Scientist: A cysteine on a strand, flanked by loops and helices, marks this site on the target, 7,8-dihydroneopterin aldolase from Verrucomicrobiota.

The target sequence is: MFSRKNRTADLILVEELELRSRIGITEEERAEPQRLTVSLELEPARSLSGLGDDLAATVDYFRVCEAVKQLAAERPRSLLETLAEEIAQLILGKFAVCGVTVEVRKYILPDTRWVAVRLRRPE

The starting nanobody is: QVQLQESGGGLVQPGGSLRLSCAASGSFSGILNAGWYRQAPGKQREPVAISTSRGRTWYAEPVKGRFTISRDNAQNKVYLQMNSLKPEDTAVYYCWLVLDGYIEASWGQGTQVTVSS

The two are predicted to dock like this:
Amino acid sequence: MFSRKNRTADLILVEELELRSRIGITEEERAEPQRLTVSLELEPARSLSGLGDDLAATVDYFRVCEAVKQLAAERPRSLLETLAEEIAQLILGKFAVCGVTVEVRKYILPDTRWVAVRLRRPE
Amino acid sequence: QVQLQESGGGLVQPGGSLRLSCAASGSFSGILNAGWYRQAPGKQREPVAISTSRGRTWYAEPVKGRFTISRDNAQNKVYLQMNSLKPEDTAVYYCWLVLDGYIEASWGQGTQVTVSS
């Protein structure tokens, strides 16, 4: 039996990026943008070591954040899972990121601080 | 500059197969991520398949089990094998590549796939 206690690859982290998104299973819920946050773990396709202060050698997290905010705002969706999947695919298809973990949090229920979907792509 | 050339599209009957190819040329060190998007008339472009630099793949749910992405890094080519094609697979298919030394992905001009019964 194998133990999976390994050091992780280098990561670029985005913690609780604010999003405004029309999301929910009802028309009423989707009528107005609501606050979400997204947290990202970006596994860069290249090592973060030895690359000489060159933006082209790493992941431009500012552009990642801008693209994610735009994606979340541009259309309504029913499920957090759908938004989280689209965020993962946007990042993988546009930036030098070979793995991404996406956690989208929704702050709507009175009995909990938040509910969230977390997924990693590729699986 | 980098140029991507797609080929292999065309007209095929339902249940048929096609293999798309994407060739990258120009000034770059290598291919990091590669993938295919498609766009049907009147619809938004949607992702189809992704191959990461570390050899893992992702497929959109409607194509799982039918489509296979592969790459030939020595020839700077990326392929999409499309089996059991359905009319709903009709779209323009675009390859995209994240190239070593570039901030964002490069895109091809697209190749038409038509599945007609």
């Amino acid at each position: 039996m194998f133990s999976r206690k390994n050091r992780t690859a280098d990561l670029i982290l985005v913690e609780e990026l604010e999003l405004r998104s029309r999301i929910g299973i009802t028309e009423e819920e989707r009528a107005e943008p609501q606050r979400l946050t997204v947290s990202l773990e970006l596994e860069p396709a290249r090592s973060l070591s030895g690359l000489g202060d060159d933006l082209a050698a790493t992941v431009d997290y500012f552009r990642v954040c801008e693209a994610v905010k735009q994606l979340a705002a541009e259309r309504p969706r029913s499920l957090l899972e759908t938004l989280a999947e689209e965020i993962a695919q946007l990042i993988l298809g546009k930036f030098a990121v070979c793995g991404v973990t996406v956690e989208v949090r929704k702050y709507i229920l009175p009995d909990t601080r938040w509910v969230a979907v977390r997924l990693r792509r590729p699986e | 500059q980098v140029q991507l050339q797609e080929s292999g599209g065309g007209l095929v009957q339902p249940g048929g197969s096609l293999r798309l190819s994407c060739a990258a040329s120009g000034s770059f060190s290598g291919i990091l991520n590669a993938g295919w998007y498609r766009q049907a008339p009147g619809k938004q472009r949607e992702p189809v398949a992704i191959s990461t630099s570390r050899g893992r793949t992702w497929y959109a749910e409607p194509v799982k089990g039918r489509f296979t992405i592969s790459r030939d890094n020595a020839q700077n080519k990326v392929y999409l094998q499309m089996n059991s094609l359905k009319p709903e697979d009709t779209a323009v298919y675009y390859c995209w590549l994240v190239l070593d030394g570039y901030i964002e992905a490069s895109w091809g001009q697209g190749t038409q796939v038509t599945v007609s019964s």

How should I read the comparisons?

Colleague: Every structure and every effect on binding is computed rather than measured. Each design makes one substitution in the running best and is compared with it. Numbering is sequential along each chain, not an antibody scheme.

Scientist: What does p.Ala105Ser do in the binder's CDR3?

Colleague: It is predicted to be harmful, so the starting nanobody remains the running best. Ala105 rests against target Lys94, and their backbones share a hydrogen bond. The serine variant cannot be placed reliably, leaving the loss unexplained.

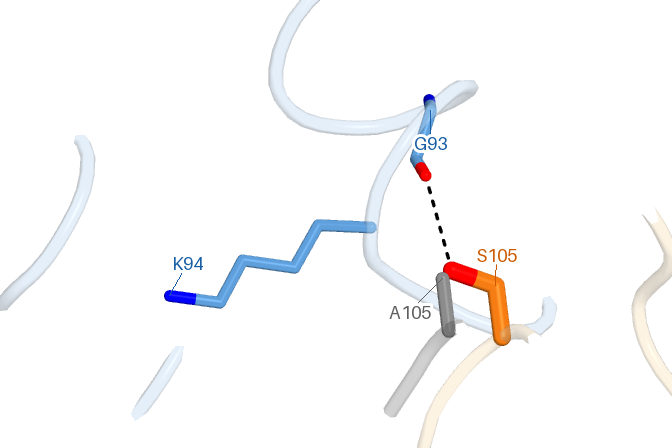
The p.Ala105Ser substitution beside target Gly93 and Lys94, with the old side chain gray, the new one orange and target residues blue. Only one of the repeated predictions is pictured each time, with dashes for its possible hydrogen bonds; the text counts only contacts that most of the models share.

Scientist: And p.Ile103Asn, in the same loop?

Colleague: The predicted effect is positive, and this becomes the running best. Isoleucine lies against target Leu55 and Ala56, whereas asparagine keeps only Ala56. Binder Arg54 also stops packing against target Glu43. A polar side chain may suit the nearby target backbone, but these lost contacts do not explain the gain.

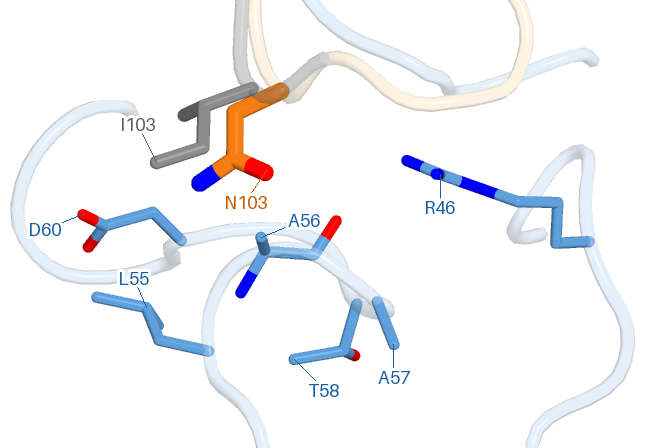
The p.Ile103Asn substitution near target Leu55, Ala56, Thr58 and Asp60.

Scientist: With Asn103 in place, what happens with p.Ala105Ser?

Colleague: Now it is predicted to be helpful, and it is carried forward. Serine keeps alanine's contacts and adds hydrogen bonds to the backbone of target Gly93 and Lys94, so its hydroxyl plausibly contributes. Elsewhere, binder Ser53 engages target Ala45, binder Asn33 trades a hydrogen bond to target Leu92 for contact with target Cys98, and binder Thr52 and Arg56 leave target Pro122. Apparently this substitution depends on its background.

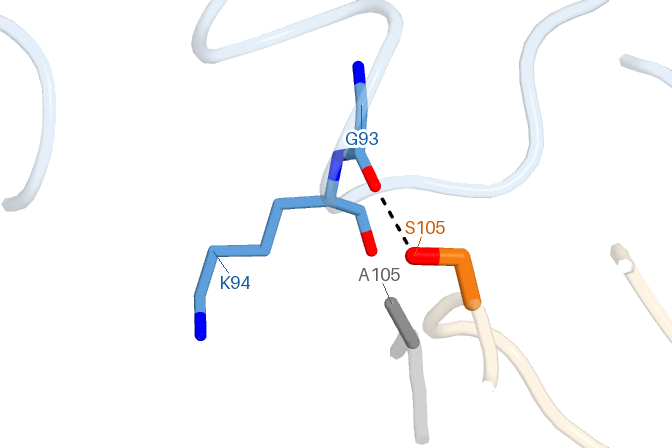
The p.Ala105Ser substitution with target Gly93 and Lys94.

Scientist: What about p.Thr52Asn, in CDR2?

Colleague: That is predicted to be severely damaging and is dropped. Both side chains touch target Cys98, and asparagine adds a hydrogen bond to its backbone, while binder Trp96 gains contact with target Leu92. Nothing in those additions accounts for the loss.

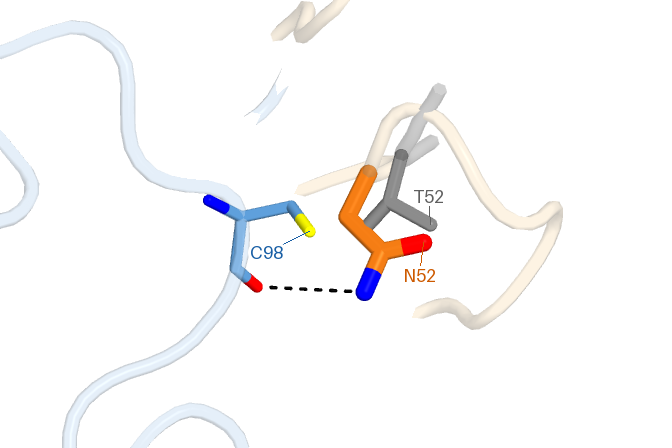
The p.Thr52Asn substitution beside target Cys98.

Scientist: How does p.Arg54Tyr fare, further along CDR2?

Colleague: Its predicted effect is strongly negative. Arginine forms a salt bridge with target Glu43, hydrogen-bonds to the Pro44 backbone and touches Cys98. Tyrosine lies against target Arg7 and Cys98 but makes neither polar interaction. Packing probably cannot replace the charge pair, and Arg54 stays.

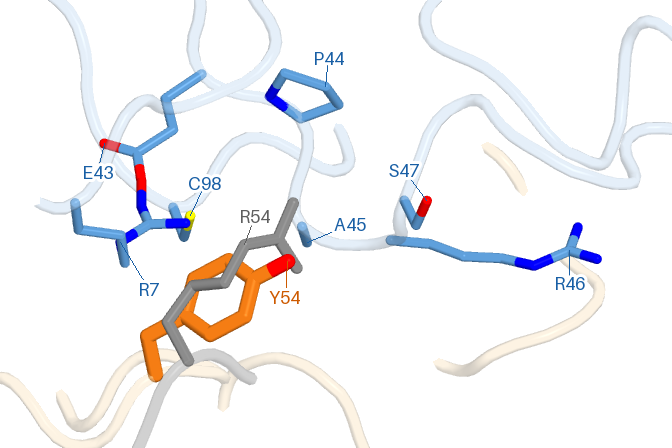
The p.Arg54Tyr substitution among target Arg7, Glu43, Pro44 and Cys98.

Scientist: And that loop's other arginine, with p.Arg56Met?

Colleague: This is predicted to be advantageous, and Met56 joins Asn103 and Ser105 in the running best. Neither residue holds a lasting contact with the target, so the cause is unclear. In the starting design Arg56 sits near target Arg120, which makes relief of charge repulsion a possibility, though only that.

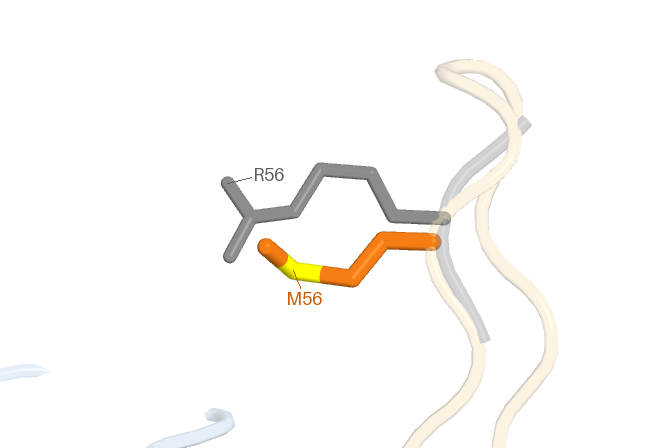
The p.Arg56Met substitution, with no target residue near enough to draw.

Scientist: Does p.Trp58Tyr, also in CDR2, change anything?

Colleague: It is predicted to be tolerated, with about the same result, so the running best keeps tryptophan. Either ring rests on target Pro122 and Glu123, suggesting that a smaller aromatic covers this end of the target chain adequately.

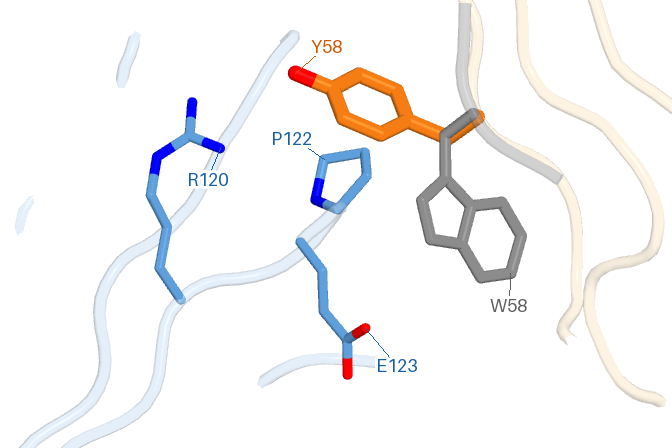
The p.Trp58Tyr substitution near target Arg120, Pro122 and Glu123.

Scientist: What does p.Thr52Asn do now that Met56 is present?

Colleague: Again it is predicted to be very harmful, and threonine stays. Asparagine keeps the contact with target Cys98, this time without a hydrogen bond. Binder Leu32, Asn33 and Pro47 lose their respective contacts with target Arg46, Cys98 and Gln89. Threonine's compact, branched shape may seat the loop better in both backgrounds.

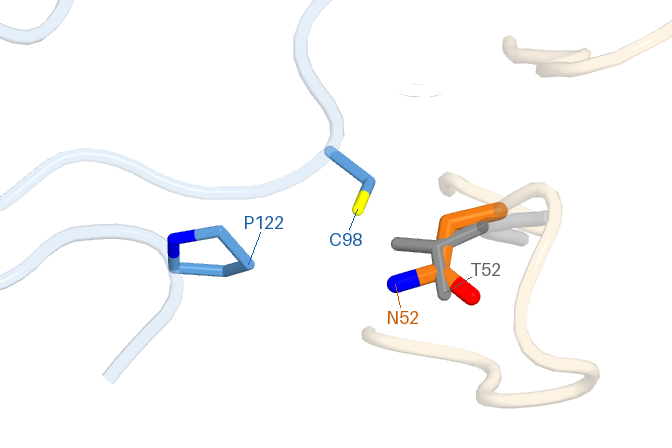
The p.Thr52Asn substitution with target Cys98 and Pro122.

Scientist: Back in CDR3, how does p.Asn103Ser compare?

Colleague: The predicted effect is negative, so it is not kept. In the current running best, Asn103 touches target Ala56, hydrogen-bonds to the Leu55 backbone, and pairs its own backbone with those of target Ala56 and Ala96. Serine retains only the Ala56 packing and the Ala96 bond, perhaps because it is too short to reach Leu55.

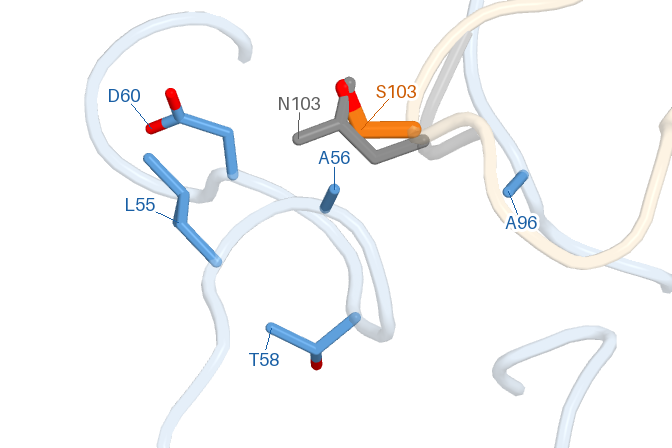
The p.Asn103Ser substitution near target Leu55, Ala56 and Ala96.

Scientist: And p.Asn103Tyr at that position?

Colleague: Tyrosine is predicted to be highly damaging, and asparagine remains. No dependable model of this complex emerges, so the fate of the bonds to target Leu55, Ala56 and Ala96 is unknown. The ring may simply be too bulky for a spot that accommodates an amide.

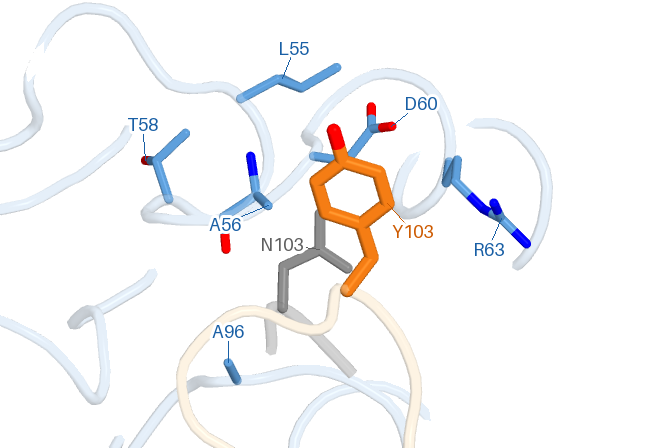
The p.Asn103Tyr substitution among target Leu55, Ala56, Arg63 and Ala96.

Scientist: What comes of p.Trp96His, at the start of CDR3?

Colleague: A strongly negative effect is predicted, so tryptophan is retained. It lies over target Gly93 and hydrogen-bonds to its backbone. Glycine leaves room for a broad ring, which histidine may be too small to fill, although the variant's position on the target is uncertain.

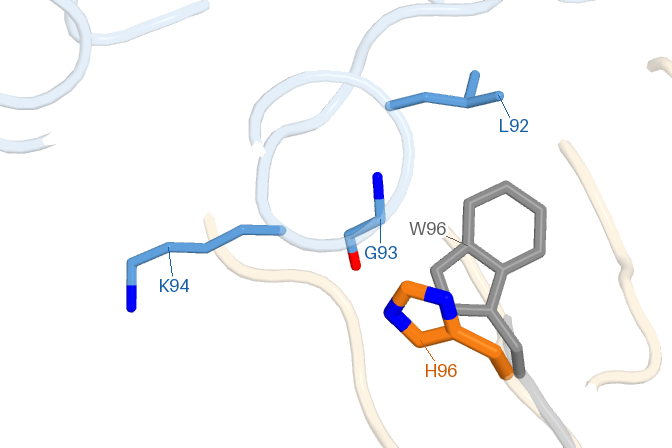
The p.Trp96His variant laid onto the earlier design's pose, with target Leu92, Gly93 and Lys94.

Scientist: How about p.Glu104Asp, in the same loop?

Colleague: It is predicted to be very damaging and is set aside. Glutamate forms salt bridges with target Arg63 and Lys94 and leans on Phe95. Aspartate keeps only the Arg63 bridge. With the same charge but one methylene fewer, it probably lacks the reach to serve both partners.

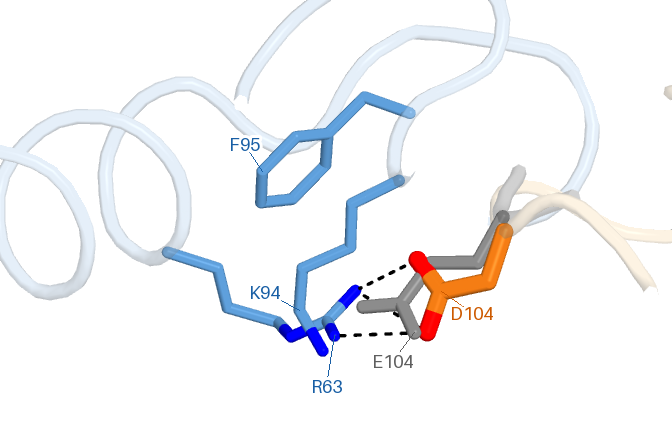
The p.Glu104Asp substitution beside target Arg63, Lys94 and Phe95.

Scientist: What does p.Val98Leu do to CDR3?

Colleague: The predicted effect is sharply negative, so valine stays. It touches target Ala96, and leucine reaches Phe95 as well. Other contacts rearrange: binder Trp58 moves from target Pro122 and Glu123 to Gln89, and binder Asn33 leaves target Cys98. The extra bulk may push the nanobody out of its seat.

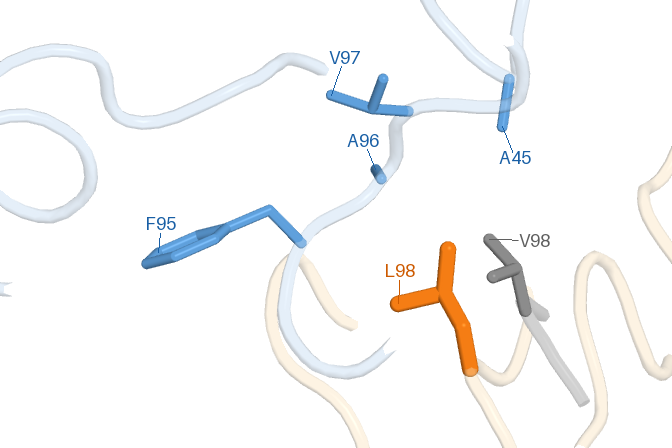
The p.Val98Leu substitution near target Ala45, Phe95, Ala96 and Val97.

Scientist: Returning to CDR2, what about p.Ser53Arg?

Colleague: That design is predicted to be severely harmful to binding and is discarded. Serine nestles against target Ala45 and hydrogen-bonds to its backbone. The arginine variant has no trustworthy placement, so crowding by the long, charged side chain is only a guess.

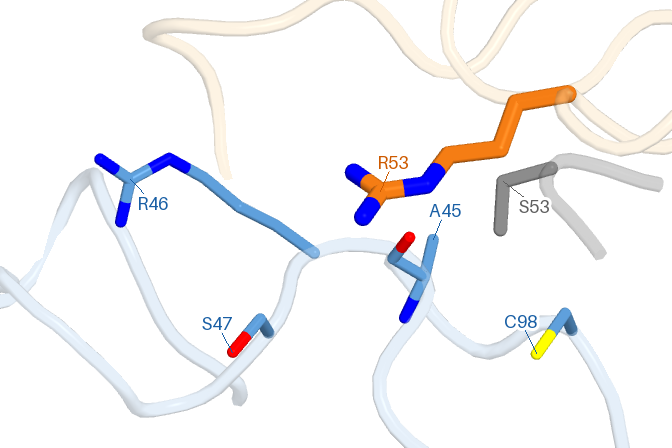
The p.Ser53Arg variant laid onto the earlier design's pose, with target Ala45, Arg46, Ser47 and Cys98.

Scientist: And p.Ser53Val?

Colleague: Valine, too, is predicted to be highly damaging, and serine stays. It touches target Ala45 and Cys98 but loses serine's hydrogen bond. Among other shifts, binder Leu32 leaves target Arg46 and binder Asn33 leaves target Cys98. A branched hydrocarbon seems to fit poorly so close to the target backbone.

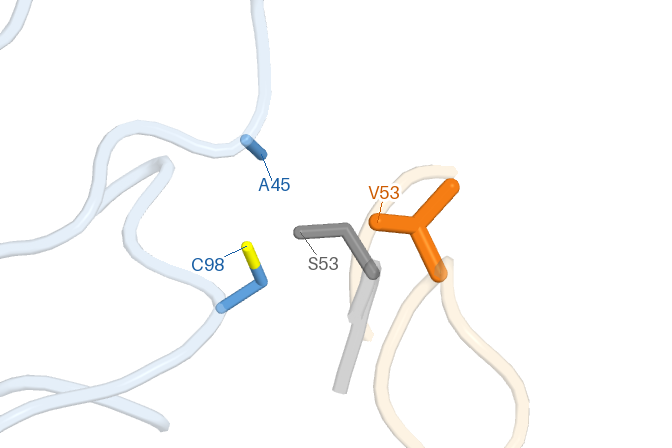
The p.Ser53Val substitution by target Ala45 and Cys98, with the old binder laid onto the new pose.

Scientist: What does p.Ser53Ala give?

Colleague: It is predicted to be harmful, though less so than valine or arginine, and is not adopted. Alanine only grazes target Ala45, the hydrogen bond is gone, and binder Trp58 loses target Glu123. Together these variants suggest that removing the hydroxyl has a cost and adding bulk raises it.

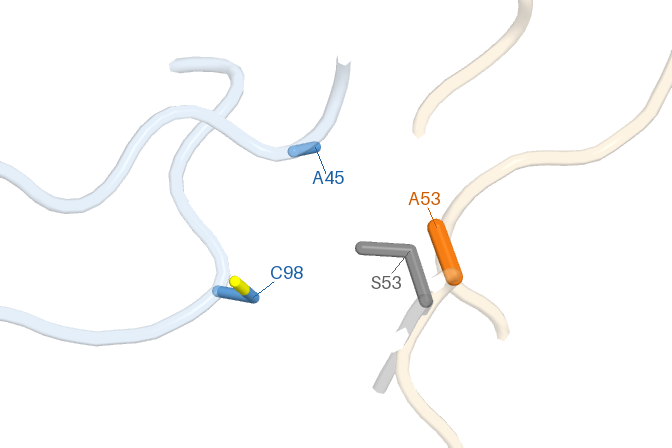
The p.Ser53Ala substitution beside target Ala45 and Cys98.

Scientist: Next door, how does p.Arg54Gln do?

Colleague: Its predicted effect is strongly negative, so arginine is kept. Glutamine still touches target Cys98 and adds Arg7, but the salt bridge to target Glu43 disappears. Binder Asn33 and Trp58 also lose target Cys98 and Glu123, respectively. As with tyrosine, the missing positive charge is the likely cause.

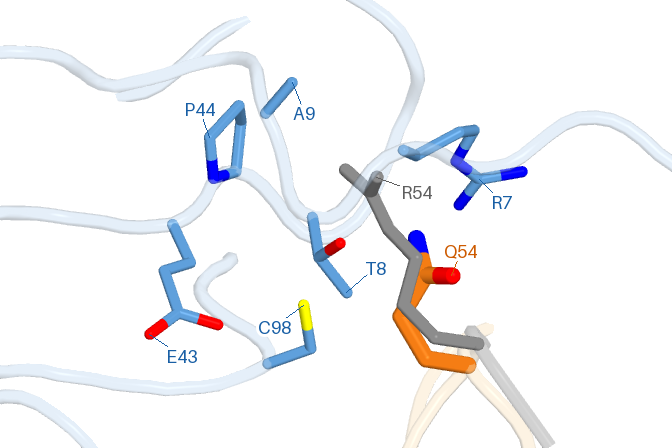
The p.Arg54Gln substitution among target Arg7, Glu43, Pro44 and Cys98.

Scientist: Which design is best overall?

Colleague: The one combining p.Arg56Met, p.Ile103Asn and p.Ala105Ser. It is predicted to be far better than the starting nanobody, with a confidently modelled interface.

Its sequence is: QVQLQESGGGLVQPGGSLRLSCAASGSFSGILNAGWYRQAPGKQREPVAISTSRGMTWYAEPVKGRFTISRDNAQNKVYLQMNSLKPEDTAVYYCWLVLDGYNESSWGQGTQVTVSS

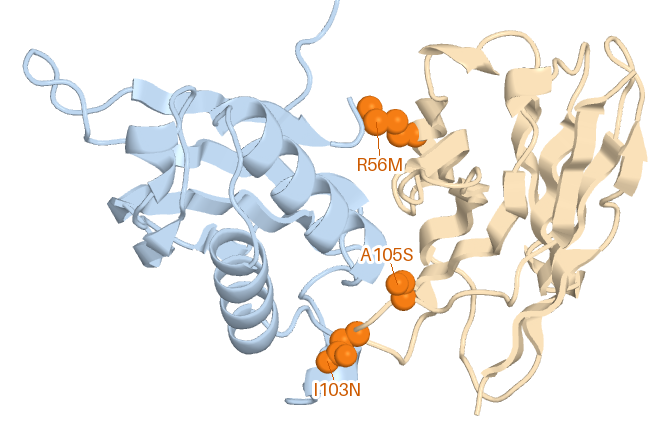
The whole final complex, with the target pale blue, the binder pale orange and side chains that differ from the start as orange spheres.

Scientist: So what does this target want from a binder?

Colleague: The predictions favor compact polar side chains that bond to the target's backbone: binder Ser53 to target Ala45, binder Asn103 to target Leu55 and, once Asn103 is present, binder Ser105 to target Gly93 and Lys94. They also favor long charged side chains, with binder Arg54 meeting target Glu43 and binder Glu104 spanning target Arg63 and Lys94.

For packing, the preferred binder residues are Trp96 over target Gly93, Thr52 against target Cys98 and Val98 against target Ala96. Binder position 58 accepts tryptophan or tyrosine, and position 56 does better with methionine than arginine despite making no steady contact.

In the binder, the predictions argue against extra bulk at 53, 98 or 103, losing the hydroxyl at 53 or the charge at 54, and smaller side chains at 96, 103 or 104. They also disfavor asparagine at 52, even when it adds a hydrogen bond.